# Antibody Fv mutations at the interface with a Caloramator putative Se/S carrier protein-like domain-containing protein

Target sequence: MQYIVTFYTQNGAFKFQRFLRDKGIDVKLMPTPRVLSSSCGISAAFEYEEDITGFIIEEVDAIYKRNNNQYNLVYRD

Starting Fv, with heavy (HC) and light (LC) chains each numbered sequentially: VH: EVQLQQSGPELVKPGASVKMSCKASGYTSTNNVMHWNKQSHGKSLEWIGYIILGNGEAGYNHKFKGKATLTVDKSSSTAYMDVRTLTSEDSAVYYCGRWGEDDGDYWGQGTTLTVSS VL: DVLMTQTPLSLPVSLGDQASISCRSSQTLRNSDGKSYLEWYLQKPGQSPKLLIYKASDRASGVPDRFSGSGSGTDFTLKISRVEAEDLGVYYCFQDIFGQPTFGGGTKLEIK

A model of the two together, with the target as the first chain:
């Protein structure tokens, strides 16, 4: 499953990327897709097959699941 | 006010490389992504890629992988694009831009690259 | 890649005419929220592109109400109710649903 995460700040995106890398999860930082709302123009993309609630850090604004051309909200702070 | 000032026009020979710049000034704290676009004469725009100004992480349109390289100097708020192994097909106006803000997009004035033997 | 096809390629008009420009995408631009994320830009001669319309029908700040966007899914239209000289230039449709943006081929609005 693909997830897109939005953040309040650029540093929040860097912290999230490092946090997941420490768990062995590859994270790509990218421009926030225009379809998504964000306080920060940087988003993180990752793939994961299990529960993602343990990845929600204070800096996370929202998490979307991406299926085909659709973004479905799964968490909003 | 956000402004994007691009480097001046370039006239270069085939096979060479060119490095162009885009300097941001004004309010930049909430939108730290710089996009690059190519517009060949009389043609539409093609998206080249993006760079995260805060850490230099870049992503590319697959058509430009190996052709364009994006870098940033954070101390000067300046993004760079290096275009290598130039051919006449690389002749274009290249724009930098900052997108995804609720108050609209910001584009540089463009850098004209002419590749001529 | 999402292909964006604009018609016509050139649209000659007289000042005061209504103009209509079409854009078709190879994939739906409709999100799960029911909105279509299609943008229109105008590039005037010697200038960089400027945003006119976003979310298919919403006008950007400072854009006159003679510009209106419509459509959903894969088929979109930009209308100019009364063309003025400052409206001349090339119009592009644009999408960025998947983080790889694409532009339409452009429609040149010019005086006949």

All structures and outcomes reflect a prediction model's view of the interface, not laboratory measurement.

## Step 1

On mutating HC glycine 59 to tryptophan and LC phenylalanine 94 to tryptophan, predicted binding suffers greatly. In the reference, initially the starting design, HC Gly59 (CDR-H2) grazes target Lys28 and LC Phe94 (CDR-L3) rests against target Arg34. The variant cannot be placed reliably. Either bulky indole may crowd the interface, and the reference stands.

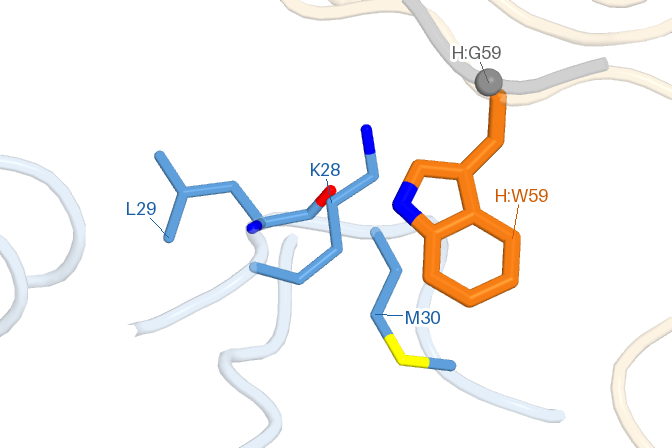
HC glycine 59 to tryptophan, overlaid on the earlier pose near target Lys28, Leu29 and Met30, with the old side chain gray, the new one orange and target residues blue. Here and below, any dashes link polar atoms that lie close in one sampled model; some don't hold up in repeat predictions, and the text doesn't count them.

## Step 2

Changing LC arginine 30 to tyrosine leaves the predicted hold on the target about as it was. This CDR-L1 position hydrogen-bonds to target Gln70 through its backbone, which either residue can supply. The reference is unchanged.

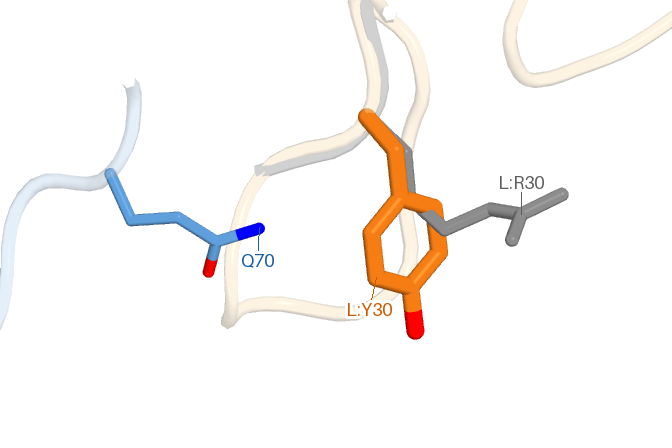
LC arginine 30 to tyrosine, with target Gln70.

## Step 3

LC phenylalanine 98 to leucine is flagged as probably neutral for predicted affinity. The CDR-L3 ring lies against target Arg66, Asn68 and Asn69. Leucine keeps the Asn69 contact and forms a backbone hydrogen bond to Arg66, perhaps offsetting the lost packing. The mutation is not kept.

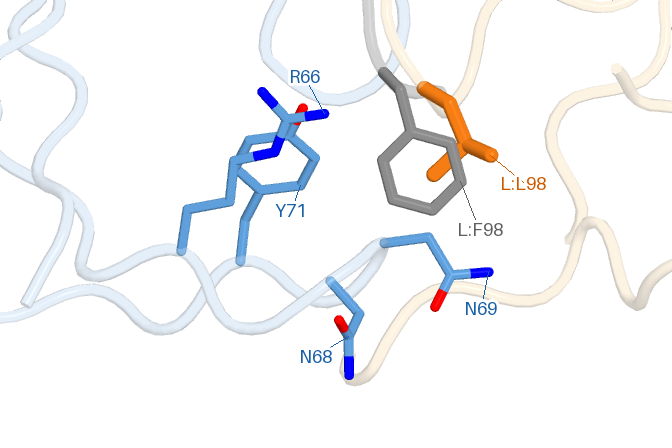
LC phenylalanine 98 to leucine, with target Arg66, Asn68, Asn69 and Tyr71.

## Step 4

One would expect the variant with HC aspartate 105 to tyrosine and LC tyrosine 37 to histidine to bind more weakly than the reference. HC Asp105 (CDR-H3) forms a salt bridge with target Arg34, and LC Tyr37 (CDR-L1) contacts target Val35. No dependable pose emerges for the variant, which is dropped. Removing a countercharge or shrinking the aromatic ring could each contribute.

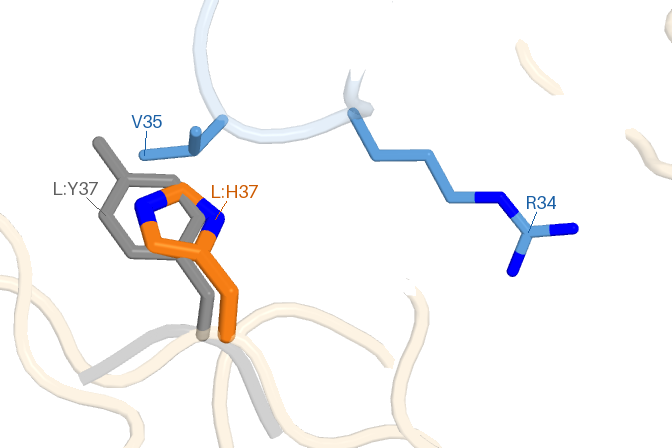
LC tyrosine 37 to histidine, with target Arg34 and Val35.

## Step 5

With HC asparagine 31 to serine and LC glycine 99 to glutamate in place, predicted binding rises. Neither original residue has a steady contact. HC Ser31 (CDR-H1) now brushes target Gly41, while LC Glu99 (CDR-L3) just reaches target Lys28 and Arg66, whose positive charges may suit a carboxylate. A hydrogen bond to target Asn69 passes from LC Gln27 to the LC Thr28 backbone. The pair enters the reference, its contributions unresolved.

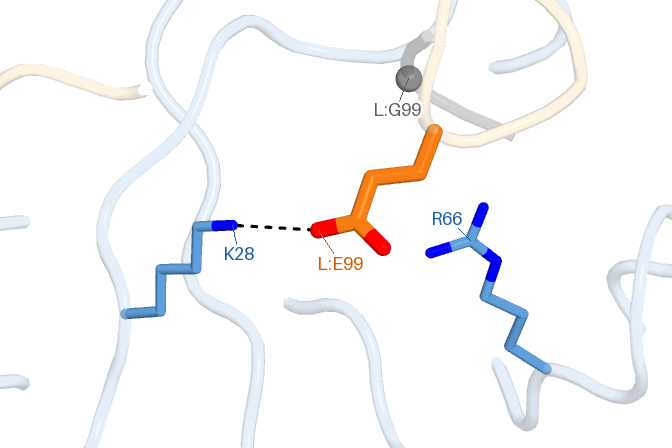
LC glycine 99 to glutamate, with target Lys28 and Arg66.

## Step 6

On mutating HC isoleucine 52 to leucine and HC asparagine 55 to phenylalanine, predicted binding suffers. In CDR-H2, HC Leu52 keeps target Ile42 but trades Phe14 for Leu29, while HC Phe55 adds target Gln10 and Ile42 to the existing Phe14 contact. HC Val33 loses Ile42, and LC Asp96 gains a salt bridge with target Arg34. These exchanges do not clearly explain the decline, and neither mutation is kept.

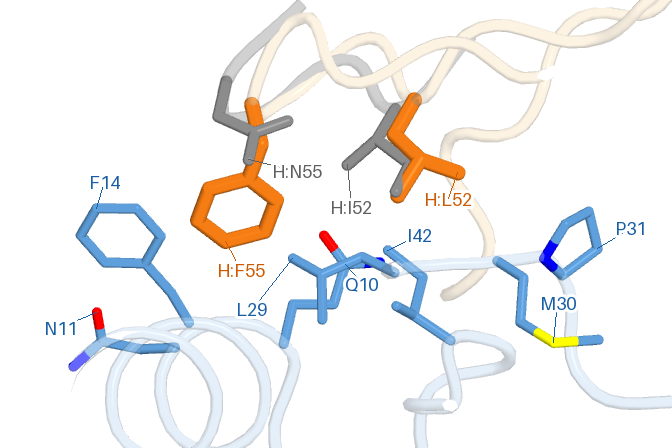
HC isoleucine 52 to leucine and HC asparagine 55 to phenylalanine, with target residues including Gln10, Phe14, Leu29 and Ile42.

## Step 7

Changing HC serine 29 to histidine and HC asparagine 55 to phenylalanine tightens the predicted hold. HC position 29 (CDR-H1) has no steady contact either way. HC Phe55 spans target Phe14 on the helix and Leu29 on a strand, a nonpolar surface that plausibly prefers a ring to an amide.

The pose shifts: HC Ile52 gains target Met30 and HC Glu57 forms a salt bridge with target Lys28, while HC Asn32, HC Val33 and HC His35 lose packing. Both mutations join the reference, and neither can be credited alone.

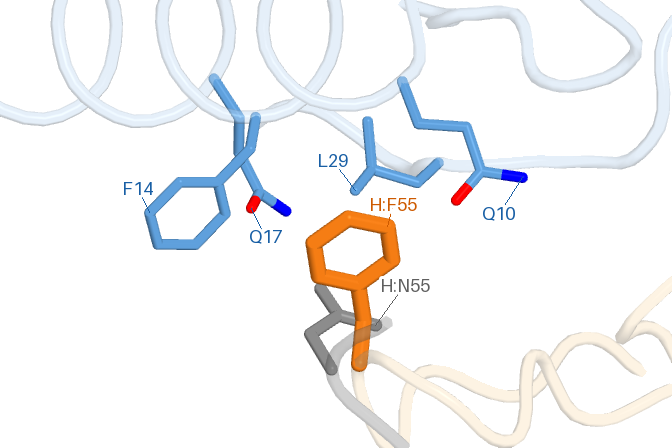
HC asparagine 55 to phenylalanine, with target Gln10, Phe14, Gln17 and Leu29.

## Step 8

HC phenylalanine 55 to methionine with LC glutamate 99 to phenylalanine is flagged for a large predicted affinity loss. HC Met55 retains target Phe14 and Leu29. In the current reference, LC Glu99 lies against target Met30 and Pro33, pairs with Arg66 and hydrogen-bonds to Tyr71, whereas phenylalanine keeps only Met30. The pose moves, and LC Ile97 loses its backbone bonds to target Arg34 and Val35. The missing carboxylate is the likelier cause, and the pair is dropped.

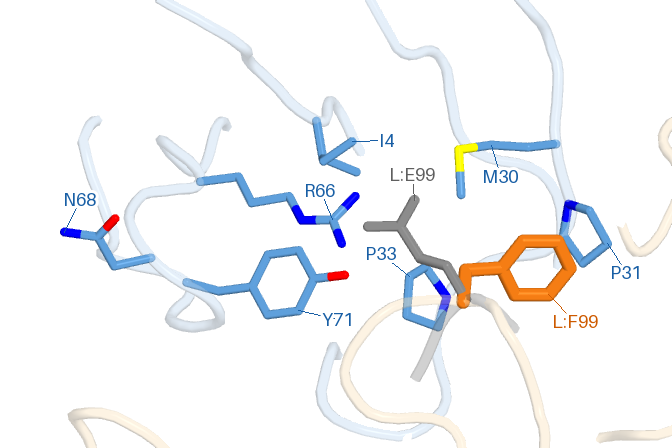
LC glutamate 99 to phenylalanine, with target residues including Met30, Pro33, Arg66 and Tyr71.

## Step 9

One would expect the LC aspartate 33 to glutamate variant to bind more tightly than the reference. The aspartate in CDR-L1 has no steady contact, and the longer glutamate only skims target Ser37, so the benefit may be indirect. Target Arg34 gains a hydrogen bond from the HC Gly100 backbone and a salt bridge with HC Glu101. LC Phe98 also reaches target Tyr71, although HC Ile52 loses target Met30. This variant becomes the reference.

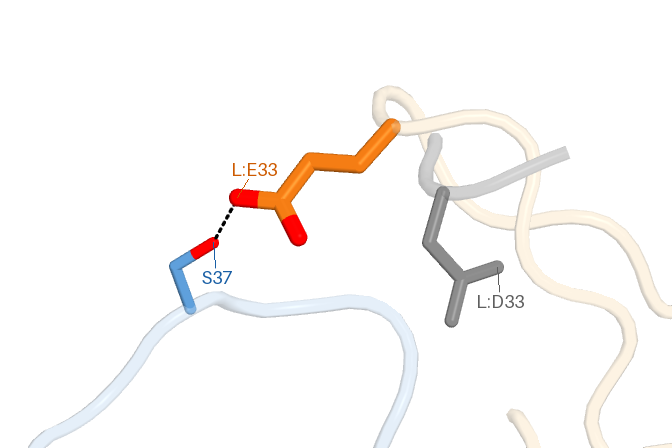
LC aspartate 33 to glutamate, with target Ser37.

## Step 10

With HC phenylalanine 55 to leucine and LC isoleucine 97 to leucine in place, predicted binding falls. HC Leu55 keeps target Phe14 but misses Leu29. In CDR-L3, LC Leu97 preserves the packing and backbone bonds with target Arg34 and Val35. LC Glu39 gains a salt bridge with Arg34, while LC Phe98 loses target Tyr71. Reduced nonpolar contact may explain the decline, and the reference stands.

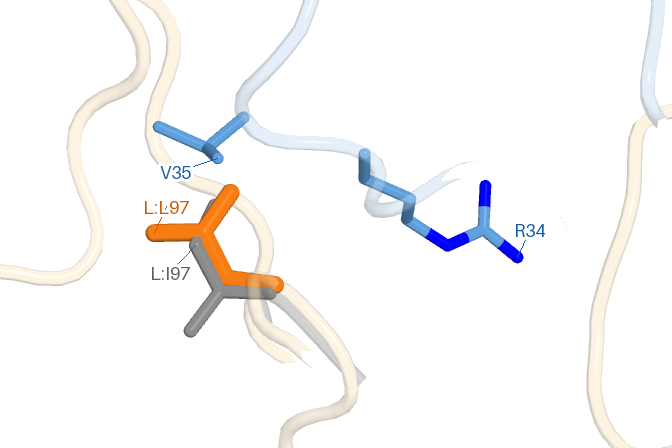
LC isoleucine 97 to leucine, with target Arg34 and Val35.

## Step 11

On mutating HC glutamate 57 to aspartate and LC tyrosine 37 to lysine, predicted binding suffers severely. The shorter acid in CDR-H2 still hydrogen-bonds to target Gln17 and the Leu29 backbone but loses Lys28 and its salt bridge. LC Lys37 bonds to the target Ser38 backbone, yet puts a positive charge beside target Arg34, where the tyrosine ring lay. Both changes appear electrostatically unfavorable, and neither is kept.

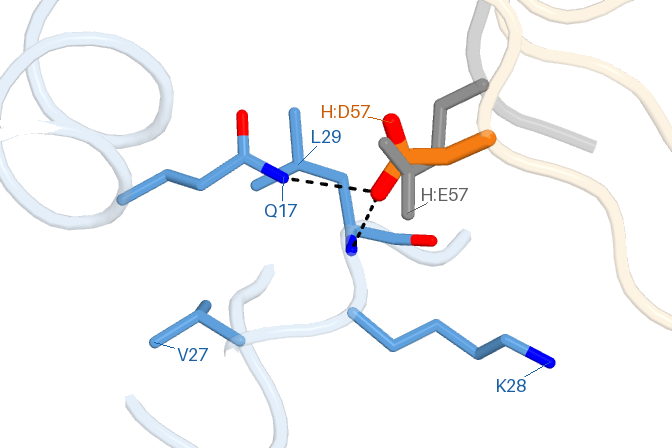
HC glutamate 57 to aspartate, with target Gln17, Val27, Lys28 and Leu29.

## Step 12

Changing HC glutamate 101 to threonine and LC glutamate 33 to aspartate leaves the predicted hold much looser. HC Thr101 (CDR-H3) forfeits the salt bridge with target Arg34, and LC Asp33 loses the light touch on target Ser37, undoing step 9. In the shifted pose, HC Gly100 and LC Ile97 also lose backbone bonds to Arg34. A weaker grip on that arginine probably outweighs new HC contacts with target Gln10 and Pro31. The reference stands.

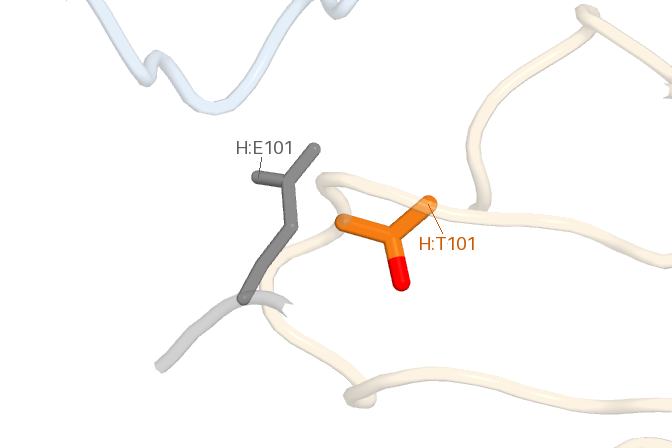
HC glutamate 101 to threonine, with the old binder overlaid on the new pose and no target residue near enough to draw.

## Step 13

HC isoleucine 52 to methionine is flagged for a predicted affinity loss. Methionine keeps target Leu29 and Ile42 and adds Met30, but the salt bridge from HC Glu57 to target Lys28 disappears. The longer, flexible side chain may fit less well despite touching more. Isoleucine stays.

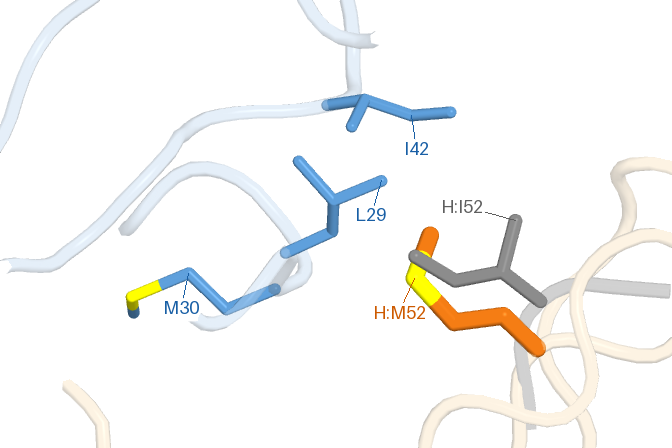
HC isoleucine 52 to methionine, with target Leu29, Met30 and Ile42.

## Step 14

One would expect the HC isoleucine 52 to threonine variant to bind more weakly than the reference. Threonine loses target Leu29 and scarcely reaches Ile42, although HC Phe55 picks up target Gln10. It shares isoleucine's β-branch but is probably too small and polar for this site. Isoleucine again stays.

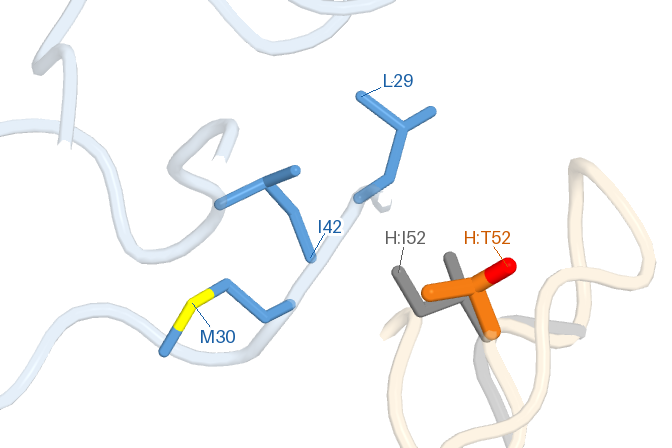
HC isoleucine 52 to threonine, with target Leu29, Met30 and Ile42.

## Step 15

With HC serine 31 to glutamine and LC glutamate 33 to threonine in place, predicted binding falls steeply. Their marginal contacts with target Gln10 and Ser37, respectively, vanish. The pose shifts, and HC Ile52 regains target Met30. These small contact changes do not account for so large a decline, and the pair is dropped.

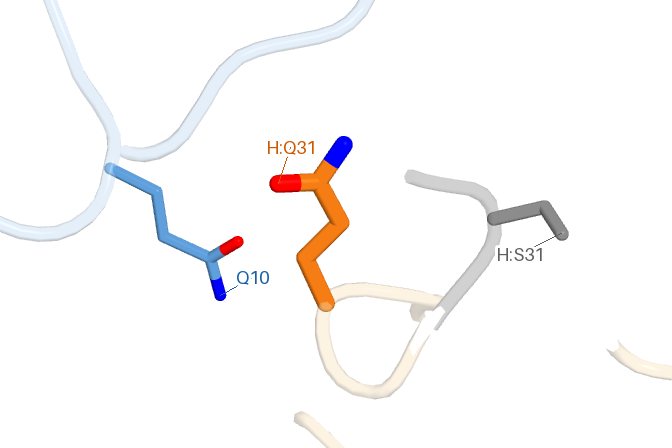
HC serine 31 to glutamine, with the old binder overlaid on the new pose near target Gln10.

## Step 16

On mutating HC glutamate 57 to leucine and HC glycine 100 to asparagine, predicted binding suffers greatly. HC Leu57 still touches target Leu29 but cannot make the carboxylate's bonds to Gln17, Lys28 and the Leu29 backbone. HC Asn100 (CDR-H3) loses the backbone bond to target Arg34, perhaps because it lacks glycine's flexibility. HC Phe55 also loses Leu29. Either mutation could be responsible, and neither is kept.

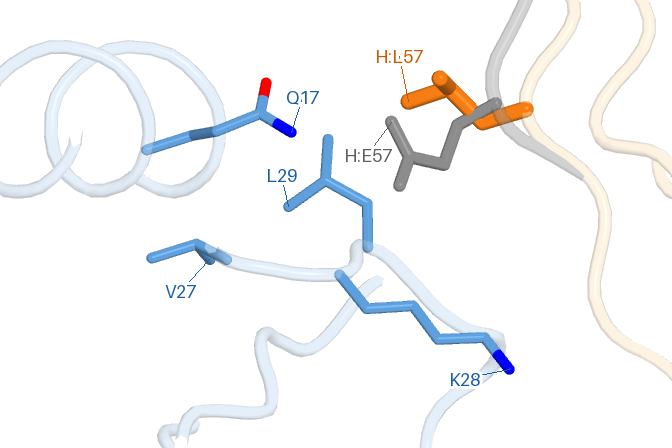
HC glutamate 57 to leucine, with target Gln17, Val27, Lys28 and Leu29.

## Step 17

Changing LC glutamate 99 to threonine leaves the predicted hold far looser. The variant has no reliable pose, so its contacts are unknown. Threonine is short and uncharged, and presumably cannot replace glutamate's bonds to target Arg66 and Tyr71 or its packing against Met30 and Pro33. Together with step 8, this points to a preference for the long acidic side chain. The reference stands.

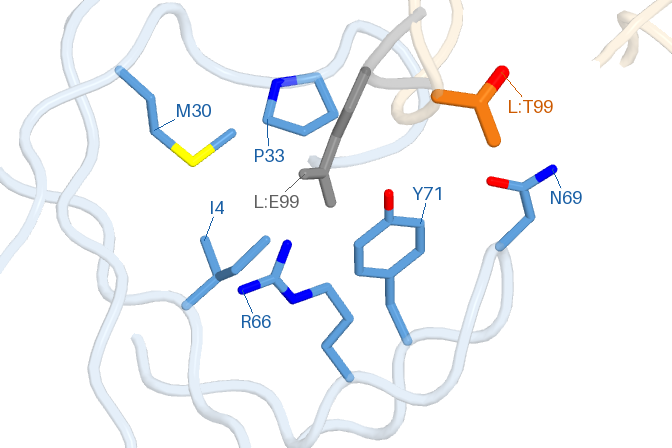
LC glutamate 99 to threonine, overlaid on the earlier pose near target Met30, Pro33, Arg66 and Tyr71.

## Final design and target preferences

The best design is the step 9 variant, carrying HC His29, HC Ser31, HC Phe55, LC Glu33 and LC Glu99. Its interface is confidently modelled, and its predicted binding is far stronger than that of the starting design.

Final sequence: VH: EVQLQQSGPELVKPGASVKMSCKASGYTHTSNVMHWNKQSHGKSLEWIGYIILGFGEAGYNHKFKGKATLTVDKSSSTAYMDVRTLTSEDSAVYYCGRWGEDDGDYWGQGTTLTVSS VL: DVLMTQTPLSLPVSLGDQASISCRSSQTLRNSEGKSYLEWYLQKPGQSPKLLIYKASDRASGVPDRFSGSGSGTDFTLKISRVEAEDLGVYYCFQDIFEQPTFGGGTKLEIK

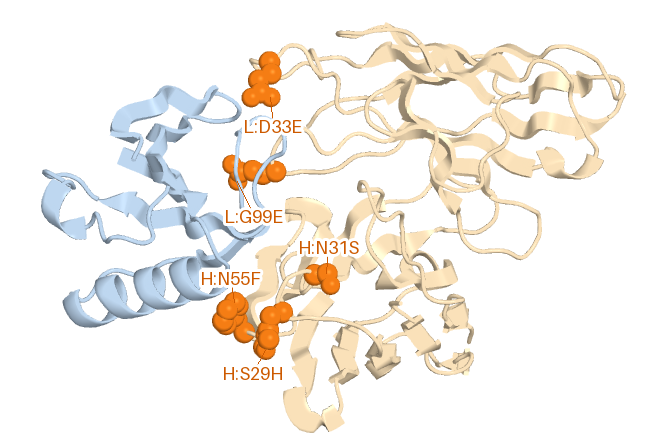
The final complex, with the target pale blue, the binder pale orange and side chains that differ from the start as orange spheres.

The predictions favor acidic partners for the target's basic residues: LC Glu99 for Arg66, HC Glu57 for Lys28, and HC Glu101 and LC Asp96 for Arg34. Of these, only LC Glu99 is tested alone. The target's Arg34 and Val35 loop also takes backbone bonds from LC Ile97 and HC Gly100, with LC Tyr37 against the arginine. LC position 33 favors glutamate over aspartate despite little direct contact.

The nonpolar patch of target Phe14, Leu29 and Ile42 favors isoleucine at HC position 52 and, on evidence from paired mutations, phenylalanine at HC position 55. LC positions 30 and 98 tolerate tyrosine and leucine, respectively, in the starting design.

The predictions argue against shortening or neutralizing the interface glutamates, placing positive charge beside target Arg34, replacing HC Ile52 with a longer or more polar residue, and introducing tryptophans together at HC position 59 and LC position 94.